Reading a binder interface on a charged, strand-rich target

How does a small protein hold a surface that is greasy in one place and charged in the next? The target is a sporulation protein from Bacillaceae, and the chain shown may be a single domain of it. The binder is a 64-residue miniprotein with a loop-like N-terminal arm followed by two helices.

Target sequence: MINKLLVLFKIGSPKINLQLQNYELKPGECVSGSFLLQGGWVKQKIKRLECDLVRECTGQKPEVIEPVKTLLMSQTIELNERTEIPFSYTLPKALTPTSDNVSYRLLTKLVFTDDKKSIDHDEIVVK
Starting binder sequence: QQPIPVEYYGNAKLSQAEIQEHIREIRRDHASIYTHDPDYTESEREYERERARRRLRALGLPVQ

Here is the predicted structure of the unmutated complex.
């Protein structure tokens, strides 16, 4: 019973997605995109949006390279509400290119006042 | 410690104490052993990797 309730709560929680204009990027390149916030059927109050550039190397723990965007918010997402937040980001100039052993992603978190989170992972290719 | 440049969305107004609490929470999350959702599985990673490759192909860009 409790596990089913927790699963239903996760399914009905607001969702965050990131869309970029391009996912293959060179170090130092500026890319544009949007955060897409989708209300669910569980009403939640947002306290912040975080997006971080994360590198994962084989055999090592993931590492936050730098924050991409940190938005402090005080907003309730209504049922089925959609919100688009445009942003741009310039990649650091000193990145090792993507390889079989090195991967990059944008890790986006929508953080609610009860400390629950909605998370989106978006892999990018660094050339 | 790396700076965390915060911005406001909409009409959010926060005290300096509230801002520092957000920063403390973010730094704690960054310092943890895991920076990912524990429910994020290998098959979800594979799906996102393939999605990224598909986007590159659709744009005519090199795929690794």
């Amino acid at each position: 019973m409790i596990n089913k309730l927790l699963v239903l709560f996760k399914i009905g929680s607001p969702k965050i997605n990131l869309q970029l204009q391009n996912y293959e990027l060179k170090p130092g390149e500026c890319v544009s995109g949007s955060f897409l916030l989708q209300g669910g059927w569980v009403k939640q109050k947002i306290k912040r949006l975080e997006c971080d550039l994360v590198r994962e190397c084989t055999g090592q723990k993931p590492e936050v390279i730098e924050p991409v965007k940190t938005l402090l918010m005080s907003q309730t997402i209504e049922l089925n509400e959609r919100t688009e937040i445009p942003f741009s980001y310039t990649l650091p100039k000193a990145l090792t290119p993507t390889s079989d052993n090195v991967s990059y992603r944008l890790l986006t978190k929508l953080v609610f006042t009860d400390d629950k989170k909605s998370i989106d992972h978006d892999e990018i290719v660094v050339k | 410690q790396q700076p965390i440049p915060v911005e406001y969305y909409g009409n959010a107004k926060l005290s300096q104490a509230e801002i520092q609490e957000h920063i403390r929470e973010i730094r704690r999350d960054h310092a943890s052993i895991y920076t990912h959702d524990p429910d994020y599985t290998e098959s979800e990673r594979e799906y996102e990797r393939e999605r990224a490759r598909r986007r590159l192909r659709a744009l005519g860009l090199p795929v690794q």

The site is mostly strands. Target residues T70, L71 and L72 offer a strand backbone and greasy side chains. Around them lie basic residues (K47, R48, K69, R105, K117) and acidic ones (E50, D52, E56, E123). A binder must therefore pair with the backbone, cover the greasy patch, and set each charge against its opposite. All structures and binding effects here are computed predictions, not laboratory findings.

Each candidate below is compared with the template, the best design so far. Try to answer each problem before reading its solution.

Problem: The template is the starting design, and the mutation is I33Y. Binder I33 sits in the loop between the helices and has no lasting contact with the target. Would I33Y strengthen how the binder is predicted to grip the target?

Solution: No, predicted binding stays roughly where it was, and the template is unchanged. Y33 packs against target V54, P62, V64 and L107 and hydrogen-bonds to R105. The contacts do not explain why so many additions bring no gain.

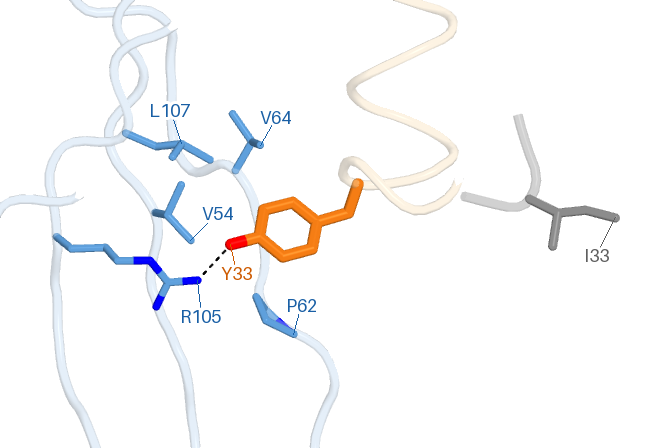
Close-up of I33Y, with the old binder laid onto the new pose: old side chain gray, new one orange, and target residues V54, P62, V64, R105 and L107 blue. The close-ups each come from a single predicted structure, whose polar contacts are dashed; the text goes by what most predictions agree on, which may be fewer bonds.

Problem: The next mutation is E7W, in the N-terminal arm. Binder E7 forms a salt bridge with target K69 and packs against K69 and L71, while its backbone hydrogen-bonds with T70 and L72. Does E7W leave the predicted affinity intact?

Solution: No, predicted affinity drops by a large margin, and the template stays. The model finds no trustworthy pose, so no new contacts can be read. Tryptophan is much bulkier than glutamate and carries no charge; its size may be what this spot cannot accept.

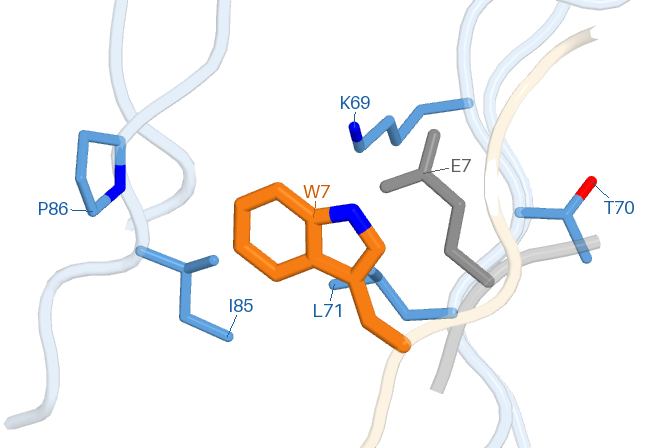
Close-up of E7W with target residues K69, T70, L71, I85 and P86.

Problem: Now take E25G, in helix 1. Binder E25 makes salt bridges with target K47 and R48, though it also lies near the like-charged D115. Does E25G reduce predicted binding to the target?

Solution: Yes, it reduces it greatly, and the template stays. Again there is no reliable pose to inspect. Glycine has no charge to offer K47 and R48, which probably accounts for at least part of the loss.

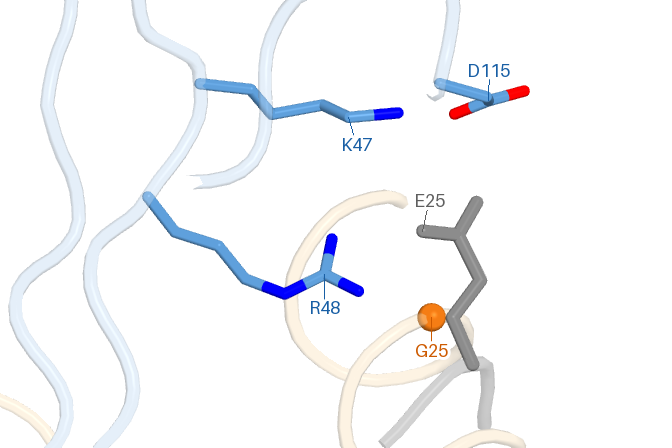
Close-up of E25G with target residues K47, R48 and D115.

Problem: This candidate carries two mutations, I4K and L56V. Binder I4, in the arm, packs against target T70. Binder L56, in helix 2, has no lasting contact with the target. True or false: relative to the template, the pair would favor predicted binding.

Solution: False; the pair is predicted to disfavor binding strongly, and the template stays. No dependable pose emerges. I4K puts a charge where a greasy side chain was, a plausible source of trouble, but neither mutation was tested alone.

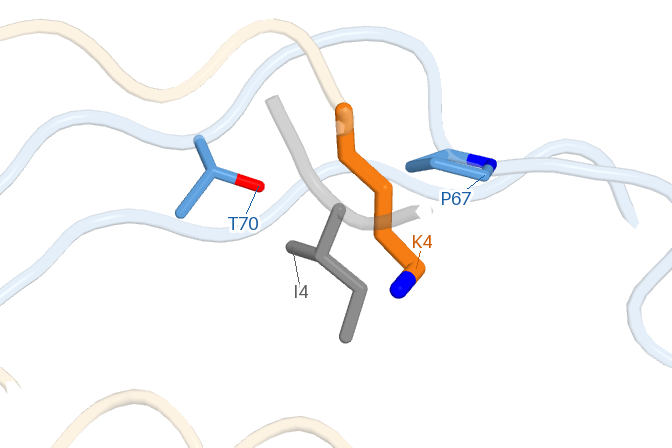
Close-up of I4K with target residues P67 and T70.

Problem: The mutation is H30R, in helix 1. Binder H30 hydrogen-bonds to target D52 and packs against D52 and V64. I'm sorry to bother you, but could you say whether H30R is a favourable change for predicted binding?

Solution: Yes, favourable: predicted binding improves, and H30R joins the template. R30 forms a salt bridge with D52 and still packs against V64. Elsewhere, binder D39 gains a hydrogen bond to the backbone of K117 and S43 one to H121, while E44 comes near the like-charged E56. Arginine's full positive charge likely suits D52 better than histidine, which is mostly neutral.

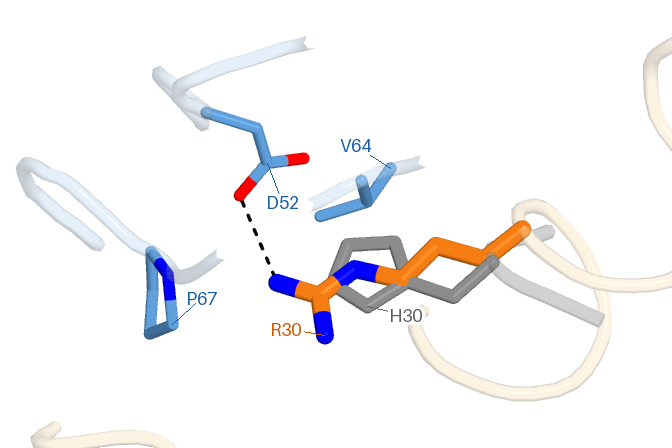
Close-up of H30R with target residues D52, V64 and P67.

Problem: Position 7 returns with E7L. In the template, binder E7 still has its salt bridge with target K69, its packing on K69 and L71, and its backbone bonds with T70 and L72. Is the E7L variant predicted to be a stronger binder?

Solution: No, it is predicted to be a weaker binder, and the template stays. L7 keeps the backbone bonds and the packing on L71 but loses K69. The whole pose moves: binder D37 and D39 lose their contacts with K117, and D39 its salt bridge with K10, while E44, R51 and R55 pick up contacts with K10, N17 and L18. Leucine cannot answer the charge of K69, which may contribute.

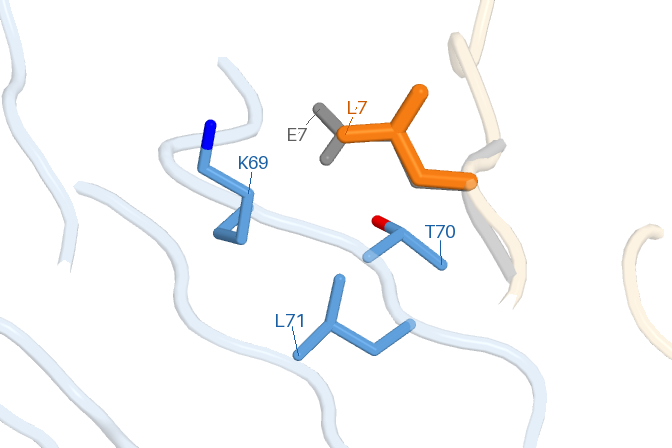
Close-up of E7L with target residues K69, T70 and L71.

Problem: Two mutations come together, V6A and D39T. Binder V6, in the arm, packs against target T70 and L72. Binder D39, in helix 2, has a salt bridge with K10, a hydrogen bond to the backbone of K117, and packing on K117. Would the pair strengthen the predicted grip?

Solution: No, it weakens the predicted grip, and the template stays. A6 still touches T70 and L72, and T39 still packs on K117 but loses both polar links. Binder Q2, E7 and Y8 also lose contacts with I65, K69 and L72. Threonine has no charge for K10, a likely cost, though the two mutations cannot be separated.

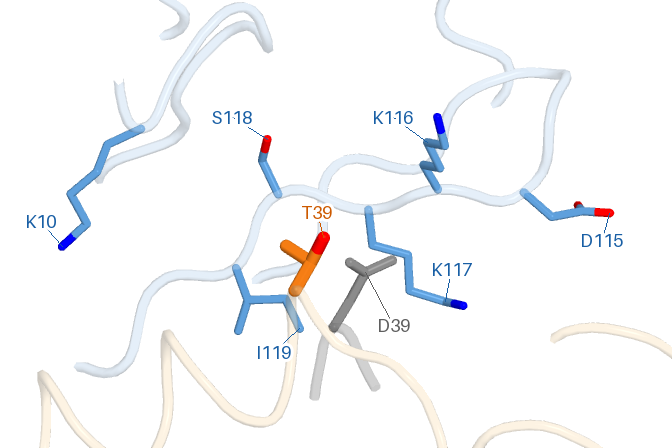
Close-up of D39T with target residues K10, D115, K116, K117, S118 and I119.

Problem: The mutations are H22N and R30H, both in helix 1. Binder H22 packs against target K47, R48 and L72 and hydrogen-bonds to R48. Binder R30 holds D52 by a salt bridge and packs on V64. Does the pair leave the predicted affinity intact?

Solution: No, predicted affinity drops by a large margin, and the template stays. The model gives no pose worth interpreting. R30H alone would merely restore the starting design, whose shortfall was less severe, so H22N probably adds harm of its own. Asparagine is smaller than histidine and has no aromatic ring.

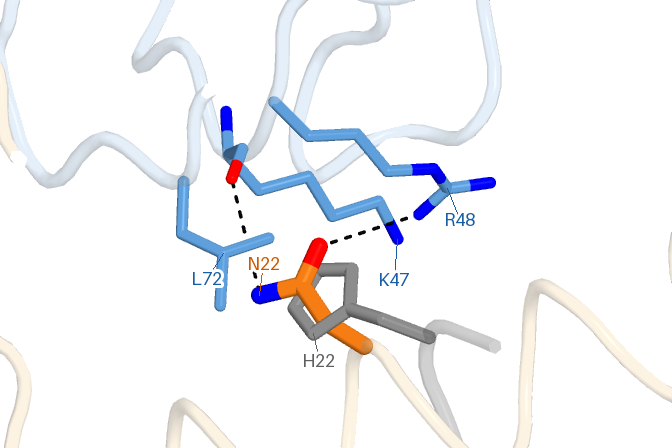
Close-up of H22N with target residues K47, R48 and L72.

Problem: The mutation is R30K. Binder R30 forms a salt bridge with target D52 and packs against V64. Does swapping one positive side chain for another reduce predicted binding?

Solution: Yes, it reduces it, and the template stays. K30 keeps the salt bridge with D52 but loses V64. Binder Q2 also lets go of I65 and E66, and D37 loses its salt bridge with K117. Charge alone seems insufficient here; arginine's larger side chain probably matters too.

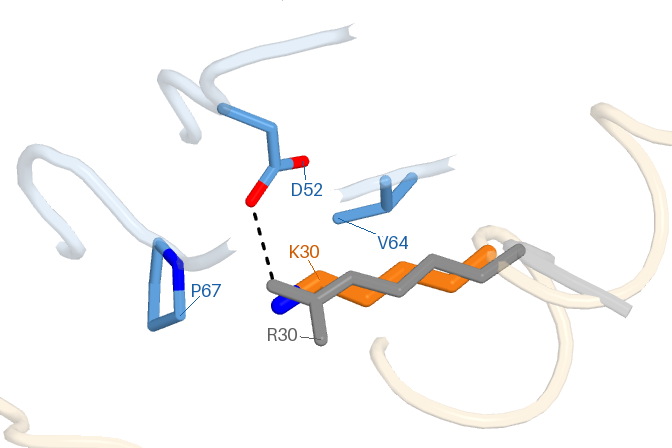
Close-up of R30K with target residues D52, V64 and P67.

Problem: H22Q tests position 22 by itself. Binder H22 packs against target K47, R48 and L72 and hydrogen-bonds to R48. True or false: relative to the template, H22Q would favor predicted binding.

Solution: False; it is predicted to disfavor binding, and the template stays. Q22 keeps the hydrogen bond to R48 and the packing on K47 and L72, and adds a hydrogen bond to the backbone of K47. It no longer packs on R48, while binder Q2 loses E66 and D39 loses K10. Glutamine is polar but not aromatic, so the missing ring is a reasonable suspect.

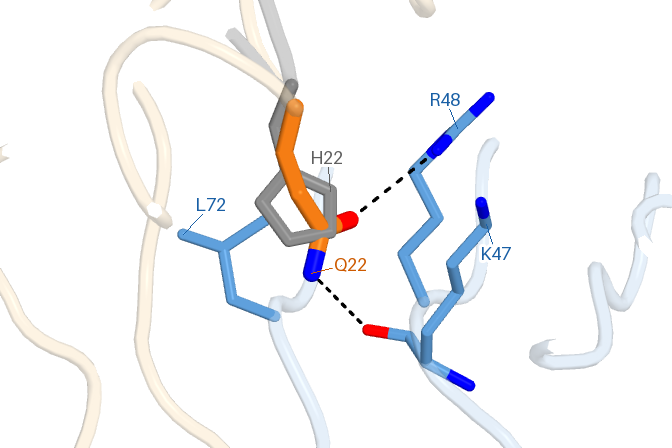
Close-up of H22Q with target residues K47, R48 and L72.

Problem: The mutation is E7M. Binder E7 has the salt bridge with target K69, packing on K69 and L71, and backbone bonds with T70 and L72. Could I trouble you to say whether E7M is a favourable change for predicted binding?

Solution: No, unfavourable: predicted binding is weaker, and the template stays. M7 keeps only the backbone bonds. Binder D29 gains a salt bridge with K117, but D37 loses one there, D39 loses K10, and Y40 no longer packs on L107. An uncharged side chain again leaves K69 unanswered, which may be part of the cause.

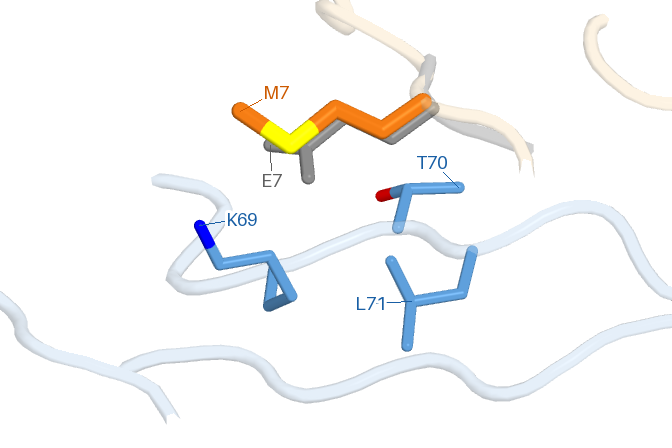
Close-up of E7M with target residues K69, T70 and L71.

Problem: Two mutations are combined, P5Q and H22D. Binder P5, in the arm, only grazes target P67 and T70. Binder H22 packs on K47, R48 and L72 and hydrogen-bonds to R48. Is this variant predicted to be a stronger binder?

Solution: No, it is predicted to be a much weaker binder, and the template stays. Q5 grazes T70 alone. D22 gains a salt bridge with R48 and packs on L72, but loses K47. Binder D29 and R30 find new partners in K117, P67 and T70, while Q2 and I4 lose theirs. Aspartate brings charge without histidine's ring, perhaps a poor trade, though P5Q may share the blame.

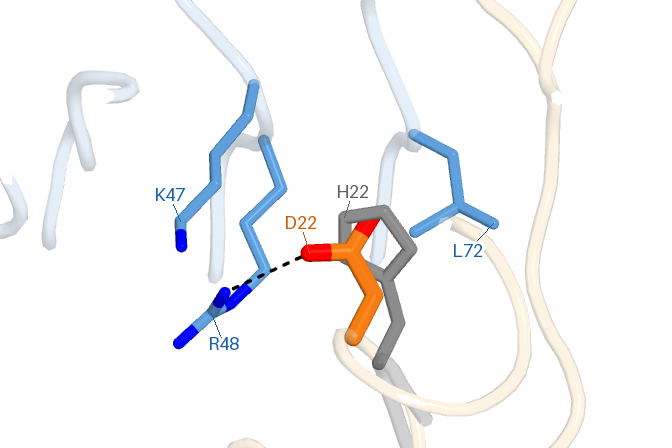
Close-up of H22D with target residues K47, R48 and L72.

Problem: The mutation is R51K, in helix 2. Binder R51 has only light contact with target S103 and E123. Would R51K strengthen the predicted grip?

Solution: No, it weakens the predicted grip, and the template stays. K51 lightly meets D120 instead, and the pose moves. Binder E44 gains a salt bridge with K10, and E48 packs on H121 but nears the like-charged D120. Binder D37 and D39 lose their links to K117, and D39 its link to K10. Since the charge at 51 is unchanged, charge alone does not explain the loss.

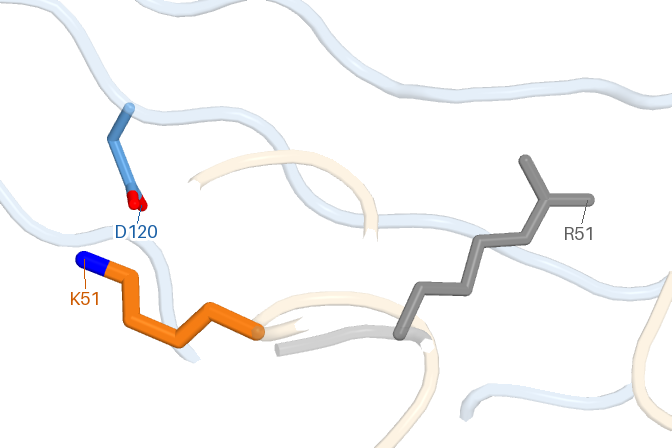
Close-up of R51K, with the old binder laid onto the new pose, and target residue D120.

Problem: The mutation is E44Y, in helix 2. Binder E44 has a salt bridge with target R105 but sits near the like-charged E56. Does E44Y leave the predicted affinity intact?

Solution: No, predicted affinity actually increases, and E44Y joins H30R in the template. Y44 hydrogen-bonds to E56 and packs against R105 and H121. Tyrosine removes the clash of like charges with E56, which likely outweighs the lost salt bridge.

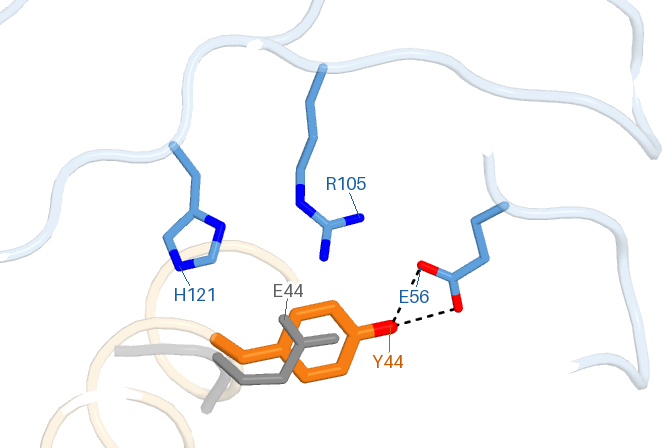
Close-up of E44Y with target residues E56, R105 and H121.

Problem: On this newer template comes E7A. Binder E7 contacts target K69 and L71 through its side chain, and T70 and L72 through its backbone. Does E7A reduce predicted binding?

Solution: No, predicted binding holds, and the template stays. A7 keeps the backbone bonds and loses the side-chain contacts. So losing the K69 salt bridge need not be costly, and missing charge cannot by itself explain the poorer results of the larger side chains. Alanine's small size may make it easier to accept.

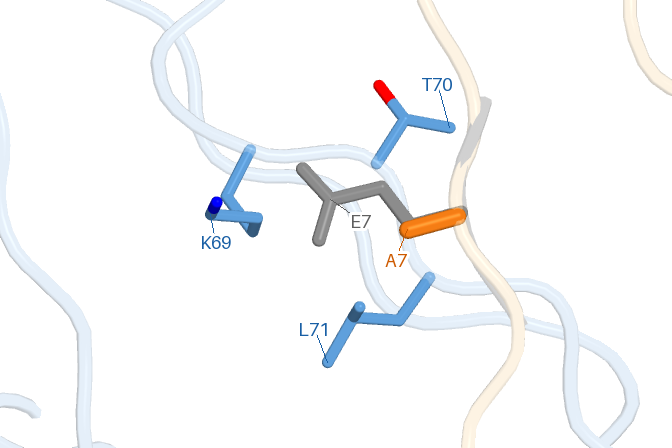
Close-up of E7A with target residues K69, T70 and L71.

Problem: E7I and I33Y come together. Binder E7 has the contacts just described, and I33 lightly touches target P62, V64 and L107. True or false: relative to the template, the pair would favor predicted binding.

Solution: False; predicted binding would be about unaffected, and the template stays. I7 keeps the backbone bonds and packs on L71. Y33 packs on V64, L107 and K109, and binder Q2 gains packing on P67. The new greasy contacts may offset the lost salt bridge, but the pair cannot show which mutation does what.

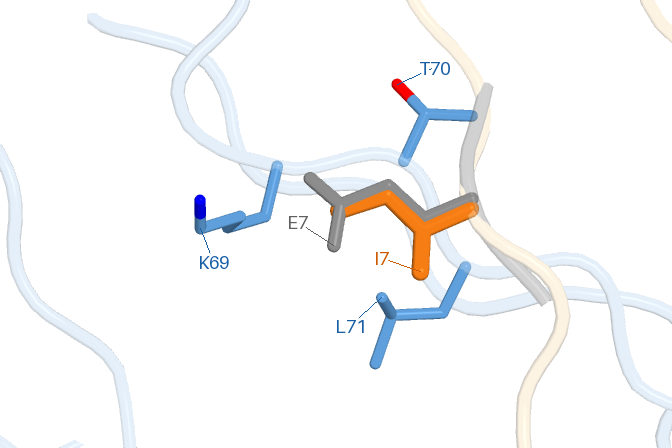
Close-up of E7I with target residues K69, T70 and L71.

Problem: The mutations are Q2N and L14S, both in the arm. Binder Q2 lightly touches target I65, E66 and P67, and L14 packs against L72. Might I ask whether the pair is a favourable change for predicted binding?

Solution: Neutral, neither favourable nor harmful in the prediction; the template stays. N2 has no lasting contact, and S14 only brushes L72. Both shorter side chains reach less of the target, yet the contacts do not show why this costs nothing.

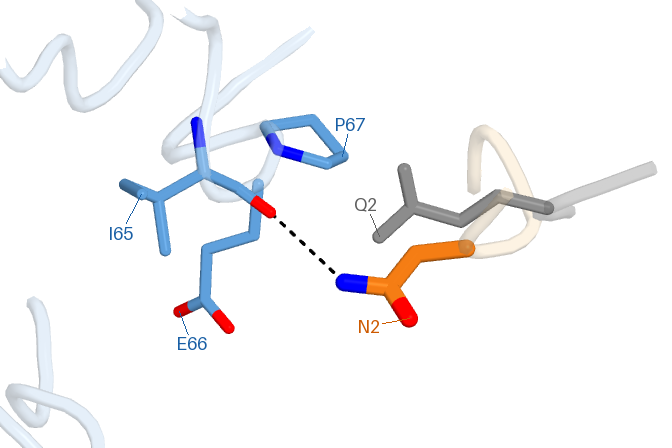
Close-up of Q2N with target residues I65, E66 and P67.

Problem: The mutations are L14F and I33M. Binder L14 packs against target L72, and I33 lightly touches P62, V64 and L107. Is this variant predicted to be a stronger binder?

Solution: Yes, it is predicted to be stronger, and both mutations join the template. F14 packs on L72 and M73, while M33 lightly touches L107 and K109. Binder Y9 gains L71, though E7 loses L71 and A12 loses M73. Phenylalanine's larger greasy surface suits L72 and M73 and may drive the gain, but I33M was not separated from it.

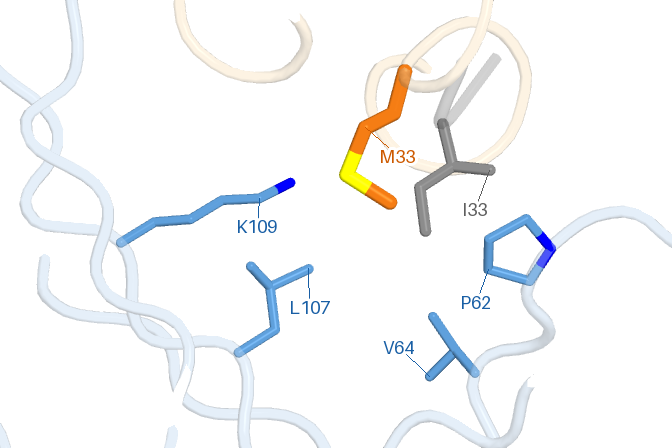
Close-up of I33M with target residues P62, V64, L107 and K109.

Problem: The mutation is R54Y, in helix 2. Binder R54 forms a salt bridge with target E123. Would R54Y strengthen the predicted grip?

Solution: No, predicted binding stays roughly where it was, and the template stays. Y54 has no lasting contact with the target. The salt bridge appears dispensable, perhaps because binder R51 also has a positive charge to offer E123.

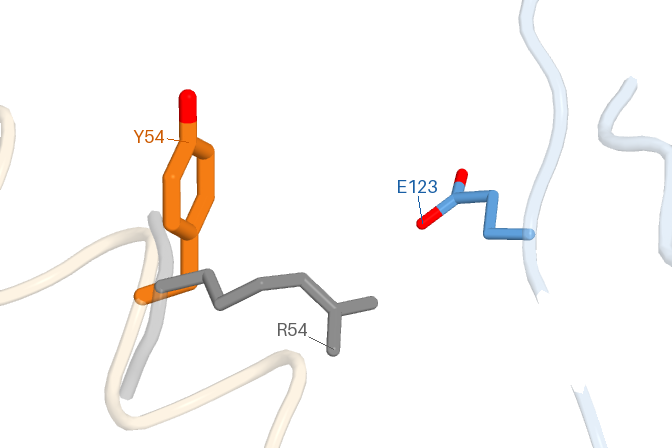
Close-up of R54Y with target residue E123.

The best design overall is therefore the starting binder plus H30R, E44Y, L14F and I33M. It is predicted to bind far better than the start.

Final binder sequence: QQPIPVEYYGNAKFSQAEIQEHIREIRRDRASMYTHDPDYTESYREYERERARRRLRALGLPVQ

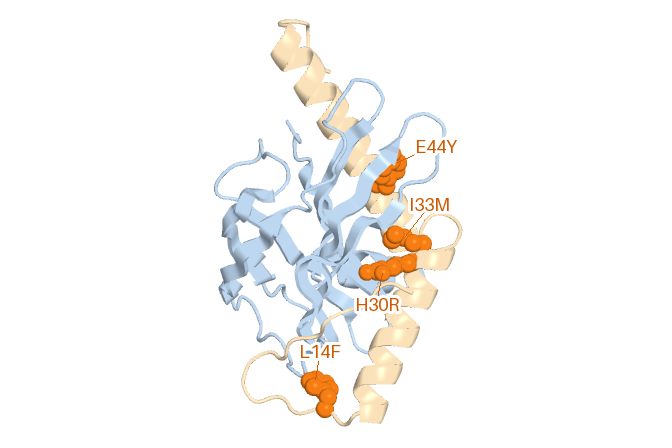
The whole final complex, target pale blue and binder pale orange, with the side chains that differ from the start as orange spheres.

What does this target want from a binder? The predictions favor an arm whose backbone pairs with target T70 and L72, with greasy or aromatic side chains over L72 and M73. Phenylalanine at 14 fits that, although its gain came together with I33M. At position 7, the predictions disfavor tryptophan most and also leucine and methionine; alanine is tolerated, as is isoleucine when paired with I33Y.

In helix 1, they favor an acidic residue at 25 facing K47 and R48, histidine at 22, and arginine at 30, which serves both D52 and V64. Every replacement of H22 fell short, though only glutamine was tried alone. In helix 2, they favor tyrosine at 44, near E56, R105 and H121, and arginine rather than lysine at 51. Aspartate at 39 looks useful beside K117, but its replacement was tested only alongside V6A.

Avoid placing acidic side chains near E56, and be wary of a charge at position 4, where the evidence is also shared with a second mutation. Positions 2 and 54 look more forgiving. Above all, count contacts with caution: I33Y gained several without any predicted benefit.